Side-chain requirements for a nanobody against a head-tail connector protein

A helical surface that mixes nonpolar side chains with hydroxyl and charged groups poses a double problem: a binder must cover the former closely while compensating the latter for any water it displaces. The target here, the head-tail connector protein from Enterococcus casseliflavus, presented such a surface. All structures and binding outcomes described below were predicted computationally, and none was measured.

Target sequence: MDLNEIKNYLRVDHSFDDTLLTTLKKVAEEYVYSAIELKNVQDSRFDLAVLLLIGHFYSNRSATTGENISSLPLGVTSLIHQLRGLGSDT

Starting nanobody sequence: QVQLQESGGGLVQPGGSLRLSCAASGSDSHINLFGWYRQPPGKQREWVATINDDGNTNYADSVKGRFAISRDNAKNTVYLQMNDLKPEDTAVYYCNALAGLEWSWGQGTQVTVSS

A model of the two together, with the target as the first chain:
Amino acid sequence: MDLNEIKNYLRVDHSFDDTLLTTLKKVAEEYVYSAIELKNVQDSRFDLAVLLLIGHFYSNRSATTGENISSLPLGVTSLIHQLRGLGSDT
Amino acid sequence: QVQLQESGGGLVQPGGSLRLSCAASGSDSHINLFGWYRQPPGKQREWVATINDDGNTNYADSVKGRFAISRDNAKNTVYLQMNDLKPEDTAVYYCNALAGLEWSWGQGTQVTVSS
């Protein structure tokens, strides 16, 4: 999944956030890999979990009152659970 | 959550320079990204510059060529070198950081550019 795919998902049509979005991708991938305890997952649910996290951090970068927004999106938790099942089936 | 503290603001004449600093403390988490934002009087907060942990940078068009963002990883500090300052650069300047899957914001430092 490349930067253009991320920008299309978030409906970003400029380059001002390219460094931010590239960094968010790295952070989200590290989080999902750590949470599923697998290393080289080729599954569309992995890509979706990463995209949901990127969207979460991107949307909340200017929030000043958001203790409740520190929670992960519910879709991410479900995708992580499903992805962990891939490791059990090997 | 990291604690962020800006410094280096002040009053400066048009064409002058200032260097802002923002020190991060209170967490051992790696800081993935620093950003500078500003809020002009009576206006919304606007993005100024970003630097990530690889040293890649982005700038708003209004400051490109005049401002330079940098970071000192040993001190967990981000800087904003502001040159050729103009009255429209007058604002409260805020830093933020992404660390430990959380955004943190500083309290802001006032920059006033006045003839």

Residues were numbered sequentially along each chain, without an antibody numbering scheme. Of the nanobody's binding loops, CDR1 initially lay against target Leu20, Thr23 and Val27, CDR2 met Thr19, Thr23 and Lys26, and CDR3 reached Leu20, Tyr31, Phe57 and Arg61. The framework also touched target Phe16, Arg61 and Ser62. Each trial applied mutations chosen by a script to the best design so far.

Trial 1. Leu33→Tyr replaced a CDR1 leucine that rested against target Leu20 and Thr23. Judged against the starting design, the variant's predicted hold on the target was looser. No reliable binding arrangement emerged, although a phenol ring may have been too large for the leucine's space.

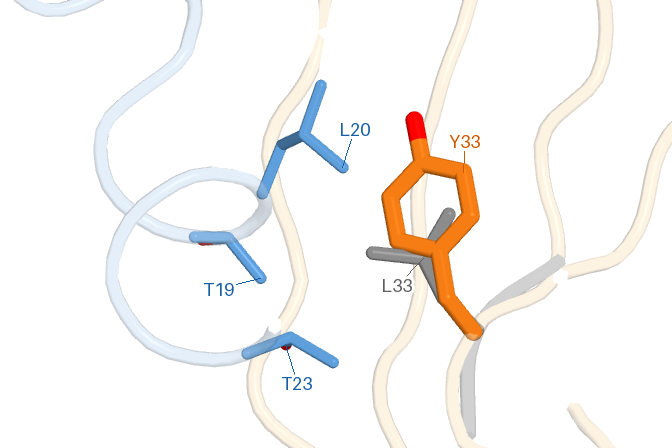
Leu33→Tyr is shown with the old side chain in gray, the new one in orange, and target Thr19, Leu20 and Thr23 in blue. These views use one predicted model apiece and draw its polar contacts as dashes; the text goes by what most predictions agree on, which may be fewer bonds.

Trial 2. Asn58→Phe changed a CDR2 residue that hydrogen-bonded to both the backbone and the side chain of target Thr19. With this mutation, binding was expected to be far poorer. The variant's placement was uncertain, but phenylalanine's inability to form those bonds was a plausible cause.

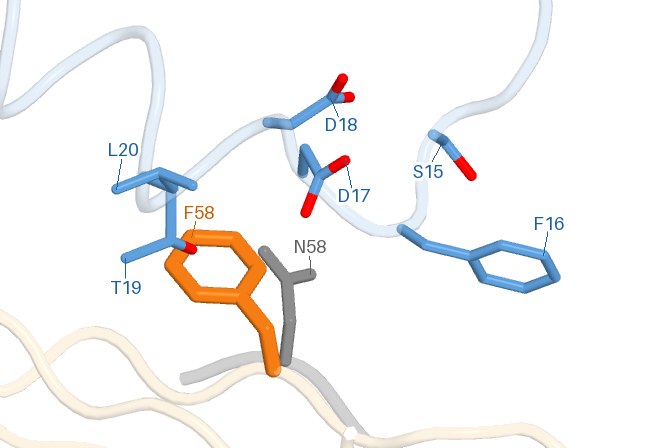
Asn58→Phe is shown beside the target segment from Ser15 to Leu20.

Trial 3. Asn58→His exchanged the same partner of target Thr19 for a polar ring. The predicted consequence was that binding worsened. No dependable contacts could be assigned; histidine can form hydrogen bonds, but perhaps could not reproduce the geometry of the smaller amide.

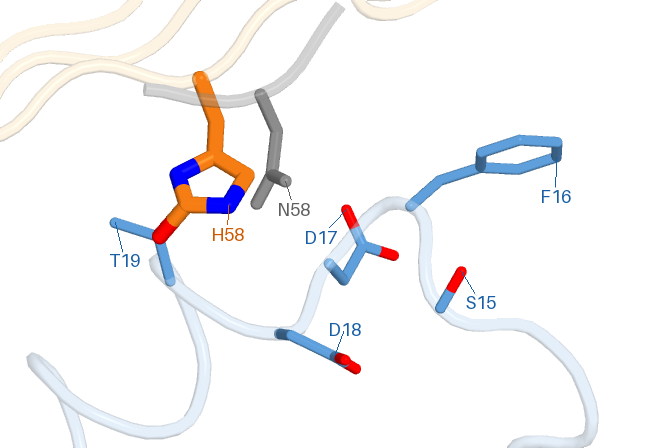
Asn58→His is shown beside the target segment from Ser15 to Thr19.

Trial 4. Leu33→Phe, Asn52→Glu and Asp54→Phe were made together. Leu33 had touched target Leu20 and Thr23, while in CDR2 Asn52 had touched target Thr19 and hydrogen-bonded to Thr23, and Asp54 had formed a salt bridge with target Lys26. Relative to the starting design, the modelled hold was far looser. The complex was poorly defined, and the effects of added bulk and altered charge could not be separated.

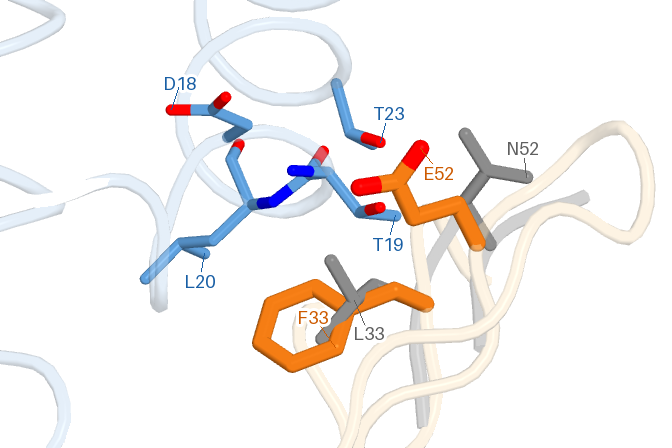
Asn52→Glu and Leu33→Phe appear with target Asp18, Thr19, Leu20 and Thr23.

Trial 5. Asn96→His enlarged a CDR3 residue that only grazed target Arg61. Binding was expected to be better, and the mutation was carried forward. His96 lay against Arg61 and hydrogen-bonded to its backbone, suggesting that the ring spanned a gap the amide had left. Elsewhere, binder Asn58, Glu102 and Trp103 gained packing against target Phe16, Ser70 and Phe57, respectively.

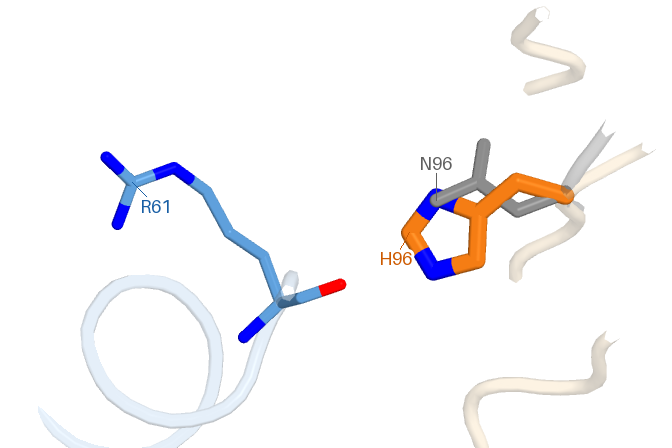
Asn96→His is shown next to target Arg61.

Trial 6. Leu101→Gly removed a CDR3 side chain that leaned on target Tyr31 and Phe57. In the prediction, binding worsened greatly compared with the His96 design. No trustworthy arrangement was found, but glycine presumably left these aromatic rings uncovered and made the loop more flexible.

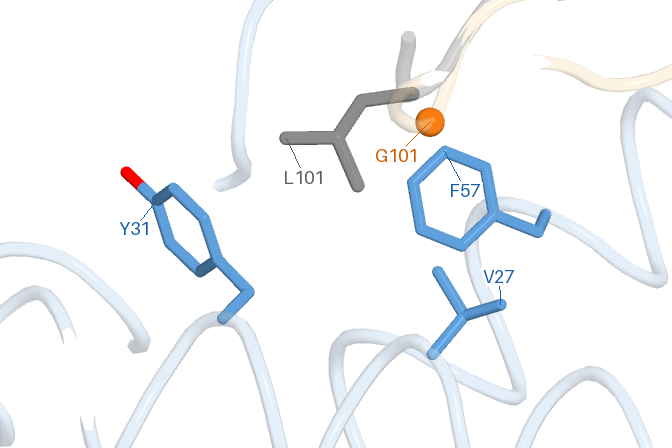
Leu101→Gly is shown with target Val27, Tyr31 and Phe57.

Trial 7. Asp53→Pro replaced a CDR2 residue that formed a salt bridge with target Lys26. Judged against the best design so far, the computed hold was far looser. The binder could not be placed with confidence. Proline both removes the charge and restricts the backbone, so loop distortion may have mattered as much as the salt bridge, or more.

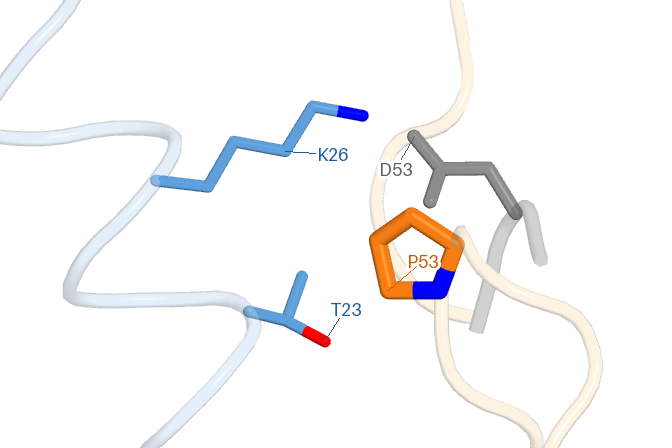
Asp53→Pro is shown with target Thr23 and Lys26.

Trial 8. Asn32→Gln, Leu33→Tyr and Tyr59→Phe were combined. In CDR1, Asn32 had touched target Val27, and Leu33 target Leu20 and Thr23; Tyr59 in CDR2 had scarcely reached target Phe16. With these mutations, binding was expected to be far poorer. The new contacts were unresolved. Tyr33 was a suspect, given trial 1, but the other mutations may have contributed.

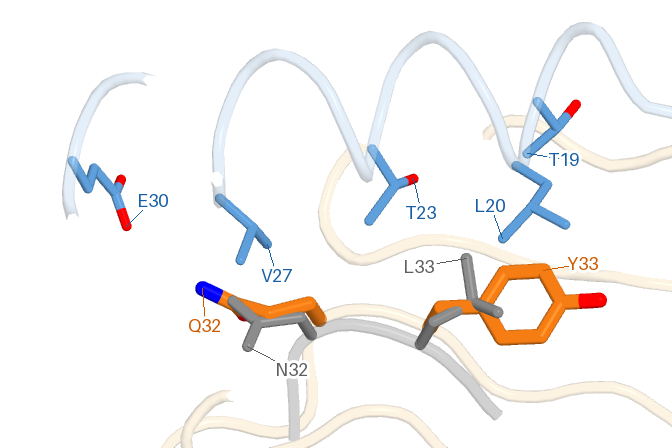
Leu33→Tyr and Asn32→Gln appear with target Thr19, Leu20, Thr23, Val27 and Glu30.

Trial 9. Asn52→Asp altered the CDR2 amide that sat against target Thr19 and Thr23 and hydrogen-bonded to the latter. The predicted consequence was that binding worsened sharply, with no well-defined complex. Because aspartate has nearly the same shape, the likely cost was a lost hydrogen-bond donor or a partly buried charge.

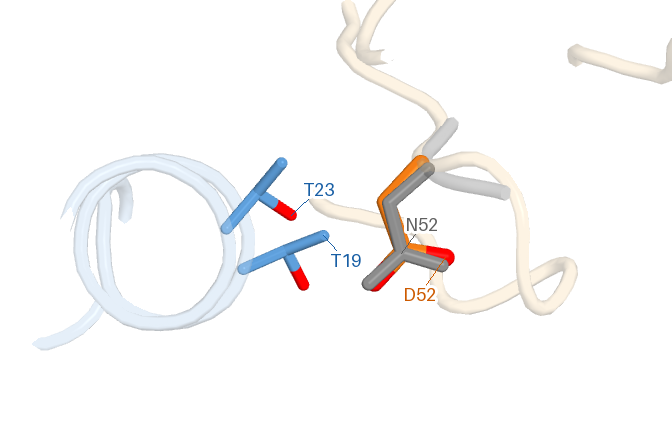
Asn52→Asp is shown with target Thr19 and Thr23.

Trial 10. Leu98→Phe changed a CDR3 residue in marginal contact with target Leu24 and Val27. Compared with the best design so far, the predicted hold was far firmer, and Phe98 was retained alongside His96. The ring settled against target Leu24, Val27 and Phe57, probably filling a nonpolar hollow that leucine had left partly empty. Binder Trp103 shifted its packing from target Phe57 to Leu24, and binder Asn58 lost contact with target Phe16.

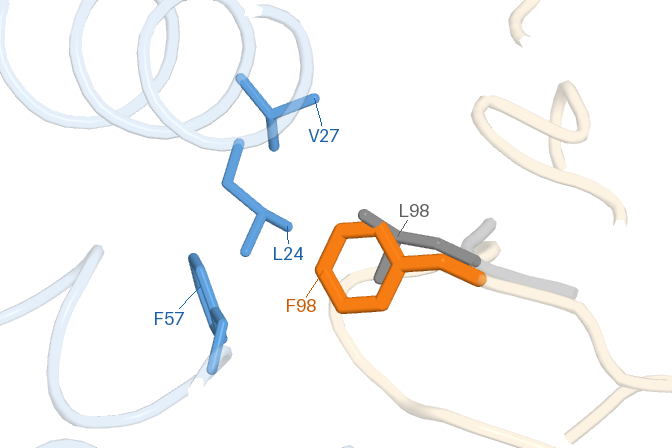
Leu98→Phe is shown with target Leu24, Val27 and Phe57.

Trial 11. Asp53→Leu, Asn58→Asp and Leu101→Arg replaced, respectively, the binder's partners for target Lys26, Thr19, and the Tyr31 and Phe57 pair. Binding was expected to be poorer. Asp58 kept the hydrogen bonds and Arg101 still lay on both rings, but Leu53 found no stable partner. Binder Asp54 also lost its salt bridge to Lys26, and binder Asp61 its contact with target Phe16. Leaving Lys26 unpaired may have been costly, although no mutation was isolated.

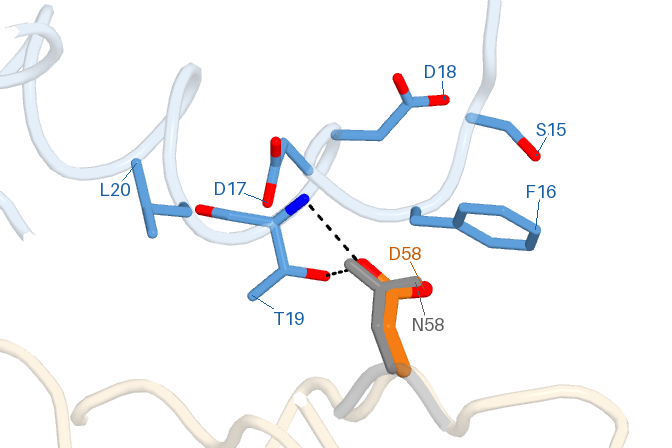
Asn58→Asp is shown beside the target segment from Ser15 to Leu20.

Trial 12. Glu102→Ile replaced a CDR3 residue that by then had no persistent target contact. Predicted binding held about level, and the mutation was not kept. Ile102 touched target Ile69, but this contact, perhaps too peripheral, brought no evident benefit.

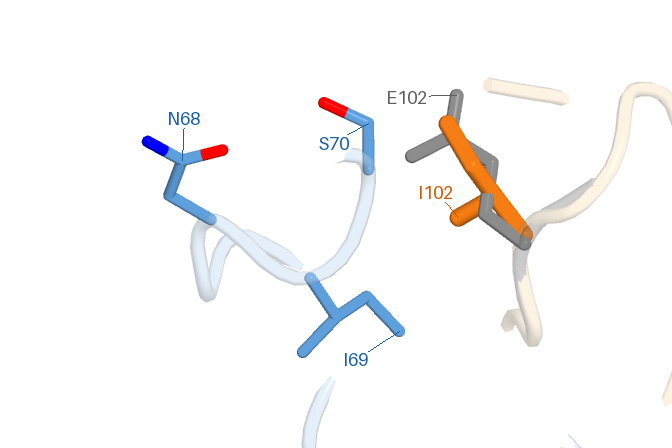
Glu102→Ile is shown with target Asn68, Ile69 and Ser70.

Trial 13. Leu101→Asn put an amide of similar size in place of the leucine on target Tyr31 and Phe57. Judged against the best design so far, the modelled hold was looser. Asn101 touched Phe57 but no longer Tyr31, suggesting that a polar group covered this aromatic surface less well.

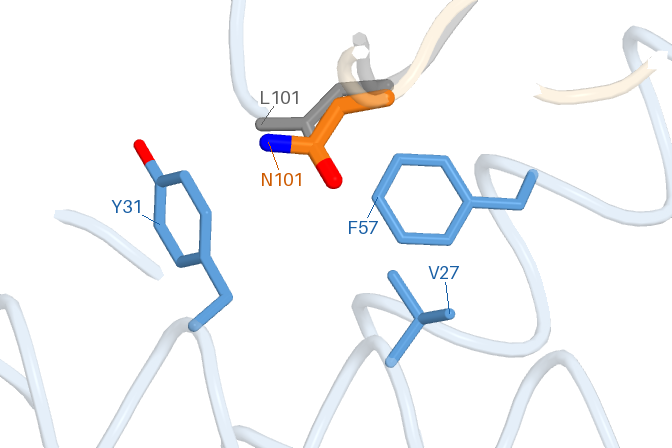
Leu101→Asn is shown with target Val27, Tyr31 and Phe57.

Trial 14. Asn58→Tyr substituted a phenol for the amide bonded to target Thr19. With this mutation, binding was expected to be far poorer. Tyr58 rested on Thr19 without the hydrogen bonds, and binder Leu33, Trp47 and Asn52 lost their packing against target Leu20, Phe16 and Thr19, respectively. Binder Thr50 gained contact with Thr19, and binder Trp105 a hydrogen bond to the target Arg61 backbone. The ring apparently shifted the interface at a cost these gains could not repay.

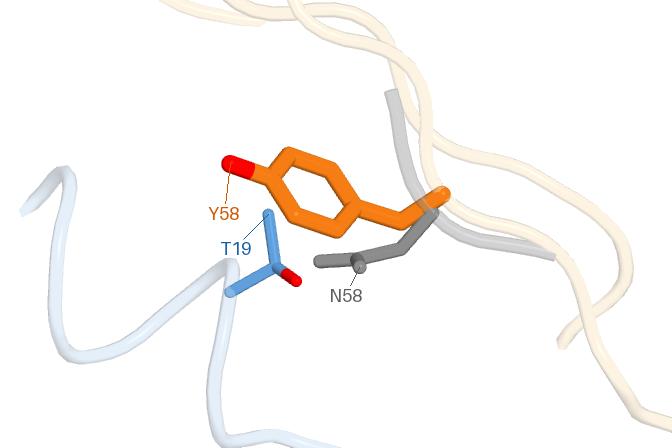
Asn58→Tyr is shown next to target Thr19.

Trial 15. Phe98→Tyr added a hydroxyl to the ring lying against target Leu24, Val27 and Phe57. The computed consequence was that binding worsened greatly. Tyr98 kept the same neighbours, while binder Thr50 gained contact with target Thr19 and binder Asp61 lost target Phe16. These contacts did not explain so large an effect; burying a hydroxyl among nonpolar groups was a possible cause.

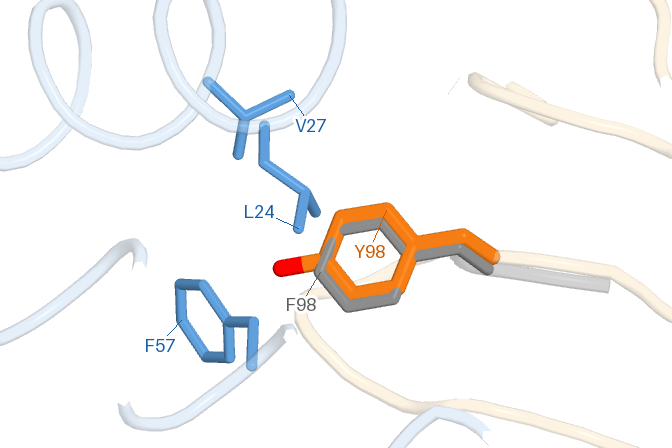
Phe98→Tyr is shown with target Leu24, Val27 and Phe57.

Trial 16. Leu101→Ala shortened the side chain covering target Tyr31 and Phe57. Relative to the best design so far, the predicted hold was looser. Ala101 still reached both rings, and binder Asn58 regained target Phe16, but a methyl group probably buried less surface than leucine had.

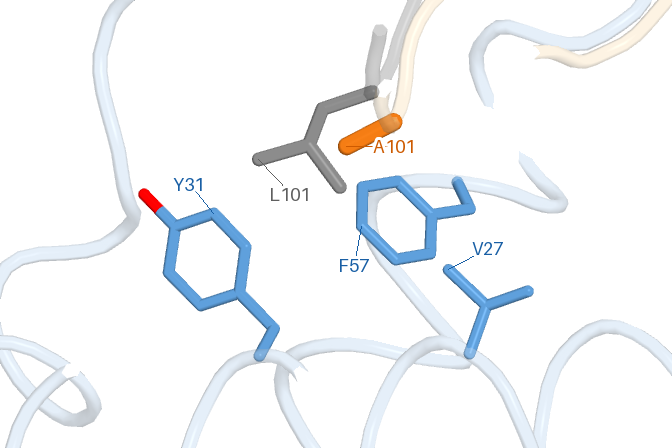
Leu101→Ala is shown with target Val27, Tyr31 and Phe57.

Trial 17. Leu33→Tyr again replaced the leucine on target Leu20 and Thr23, now in a binder carrying His96 and Phe98. Binding was expected to be far poorer. Tyr33 retained only Leu20, binder Asn58 lost its hydrogen bonds to target Thr19, and binder Asp61 parted from target Phe16. The larger ring may have wedged this side of the interface apart.

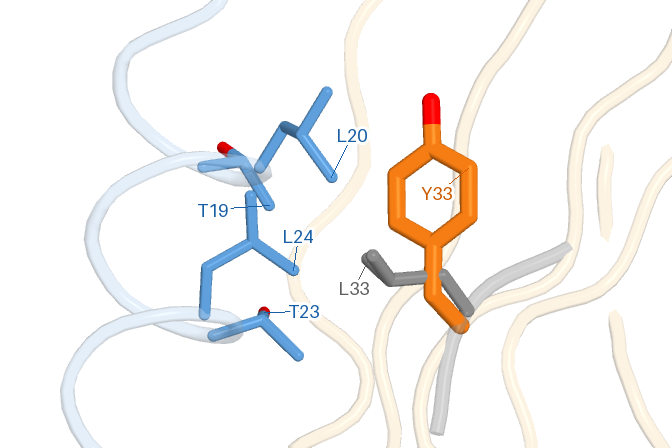
Leu33→Tyr is shown with target Thr19, Leu20, Thr23 and Leu24.

Trial 18. Thr50→Ser, Asn52→Asp and Phe98→Trp were made together. Thr50 in CDR2 had only brushed target Thr19, Asn52 had engaged target Thr19 and Thr23, and Phe98 had covered target Leu24, Val27 and Phe57. In the prediction, binding worsened greatly, and no reliable arrangement emerged. Asp52 might have sufficed to cause this, as in trial 9, so the effects of Ser50 and Trp98 remained unknown.

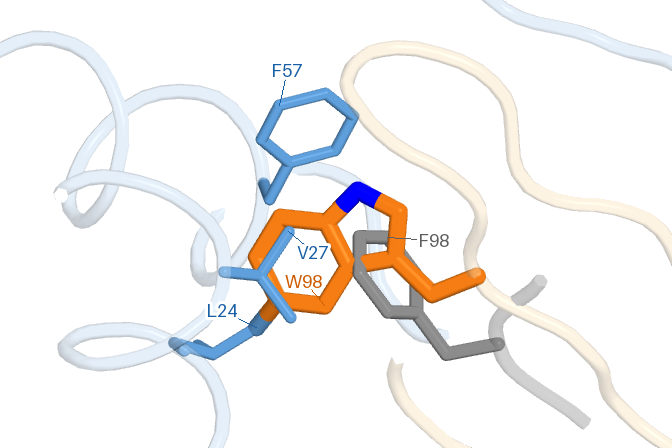
Phe98→Trp is shown with target Leu24, Val27 and Phe57.

Trial 19. Asn32→Arg, Asp54→Glu and Thr57→Tyr were combined. Asn32 had touched target Val27, Asp54 had paired with target Lys26, and Thr57 in CDR2 had grazed target Thr19. Judged against the best design so far, the predicted hold was firmer, and all three mutations were kept. Arg32 preserved the Val27 contact and added a salt bridge to target Glu30, while Glu54 paired with Lys26 and Tyr57 remained marginal. Binder Asp53 lost its bridge to Lys26, and binder Asn58 regained target Phe16. The new charge pair plausibly helped, but no single mutation could be credited.

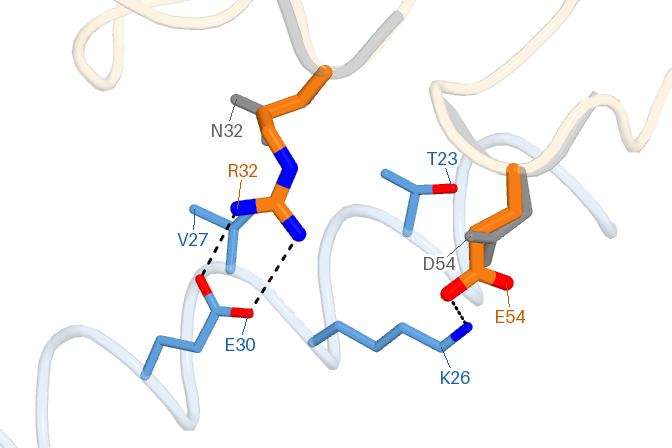
Asn32→Arg and Asp54→Glu appear with target Thr23, Lys26, Val27 and Glu30.

The best design overall carried Asn32→Arg, Asp54→Glu, Thr57→Tyr, Asn96→His and Leu98→Phe. It was predicted to bind far better than the starting nanobody, through a confidently modelled interface.

Final sequence: QVQLQESGGGLVQPGGSLRLSCAASGSDSHIRLFGWYRQPPGKQREWVATINDEGNYNYADSVKGRFAISRDNAKNTVYLQMNDLKPEDTAVYYCHAFAGLEWSWGQGTQVTVSS

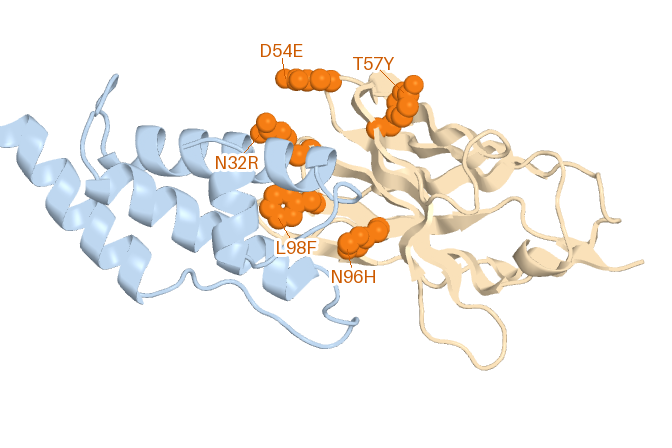
The final complex is shown with the target in pale blue, the binder in pale orange, and the side chains that differ from the start as orange spheres.

Taken together, the predictions favored closely fitted nonpolar side chains over target Leu20, Leu24, Val27, Tyr31 and Phe57. On the binder, this meant phenylalanine at 98 and leucine at 33 and 101, accompanied by Trp103, which was never varied. Around this core, they favored compact amides at binder positions 52 and 58 for target Thr23 and Thr19, and histidine at 96 for target Arg61. The best design also offered Arg32 to target Glu30 and Glu54 to target Lys26, although these mutations were tested only as part of a group.

The changes to avoid in the binder, according to the same predictions, were rings at 58, tyrosine at 33 or 98, aspartate at 52, proline at 53, and small or polar residues at 101. Added bulk appeared most useful where a side chain had fallen just short of the target and its replacement matched the local chemistry.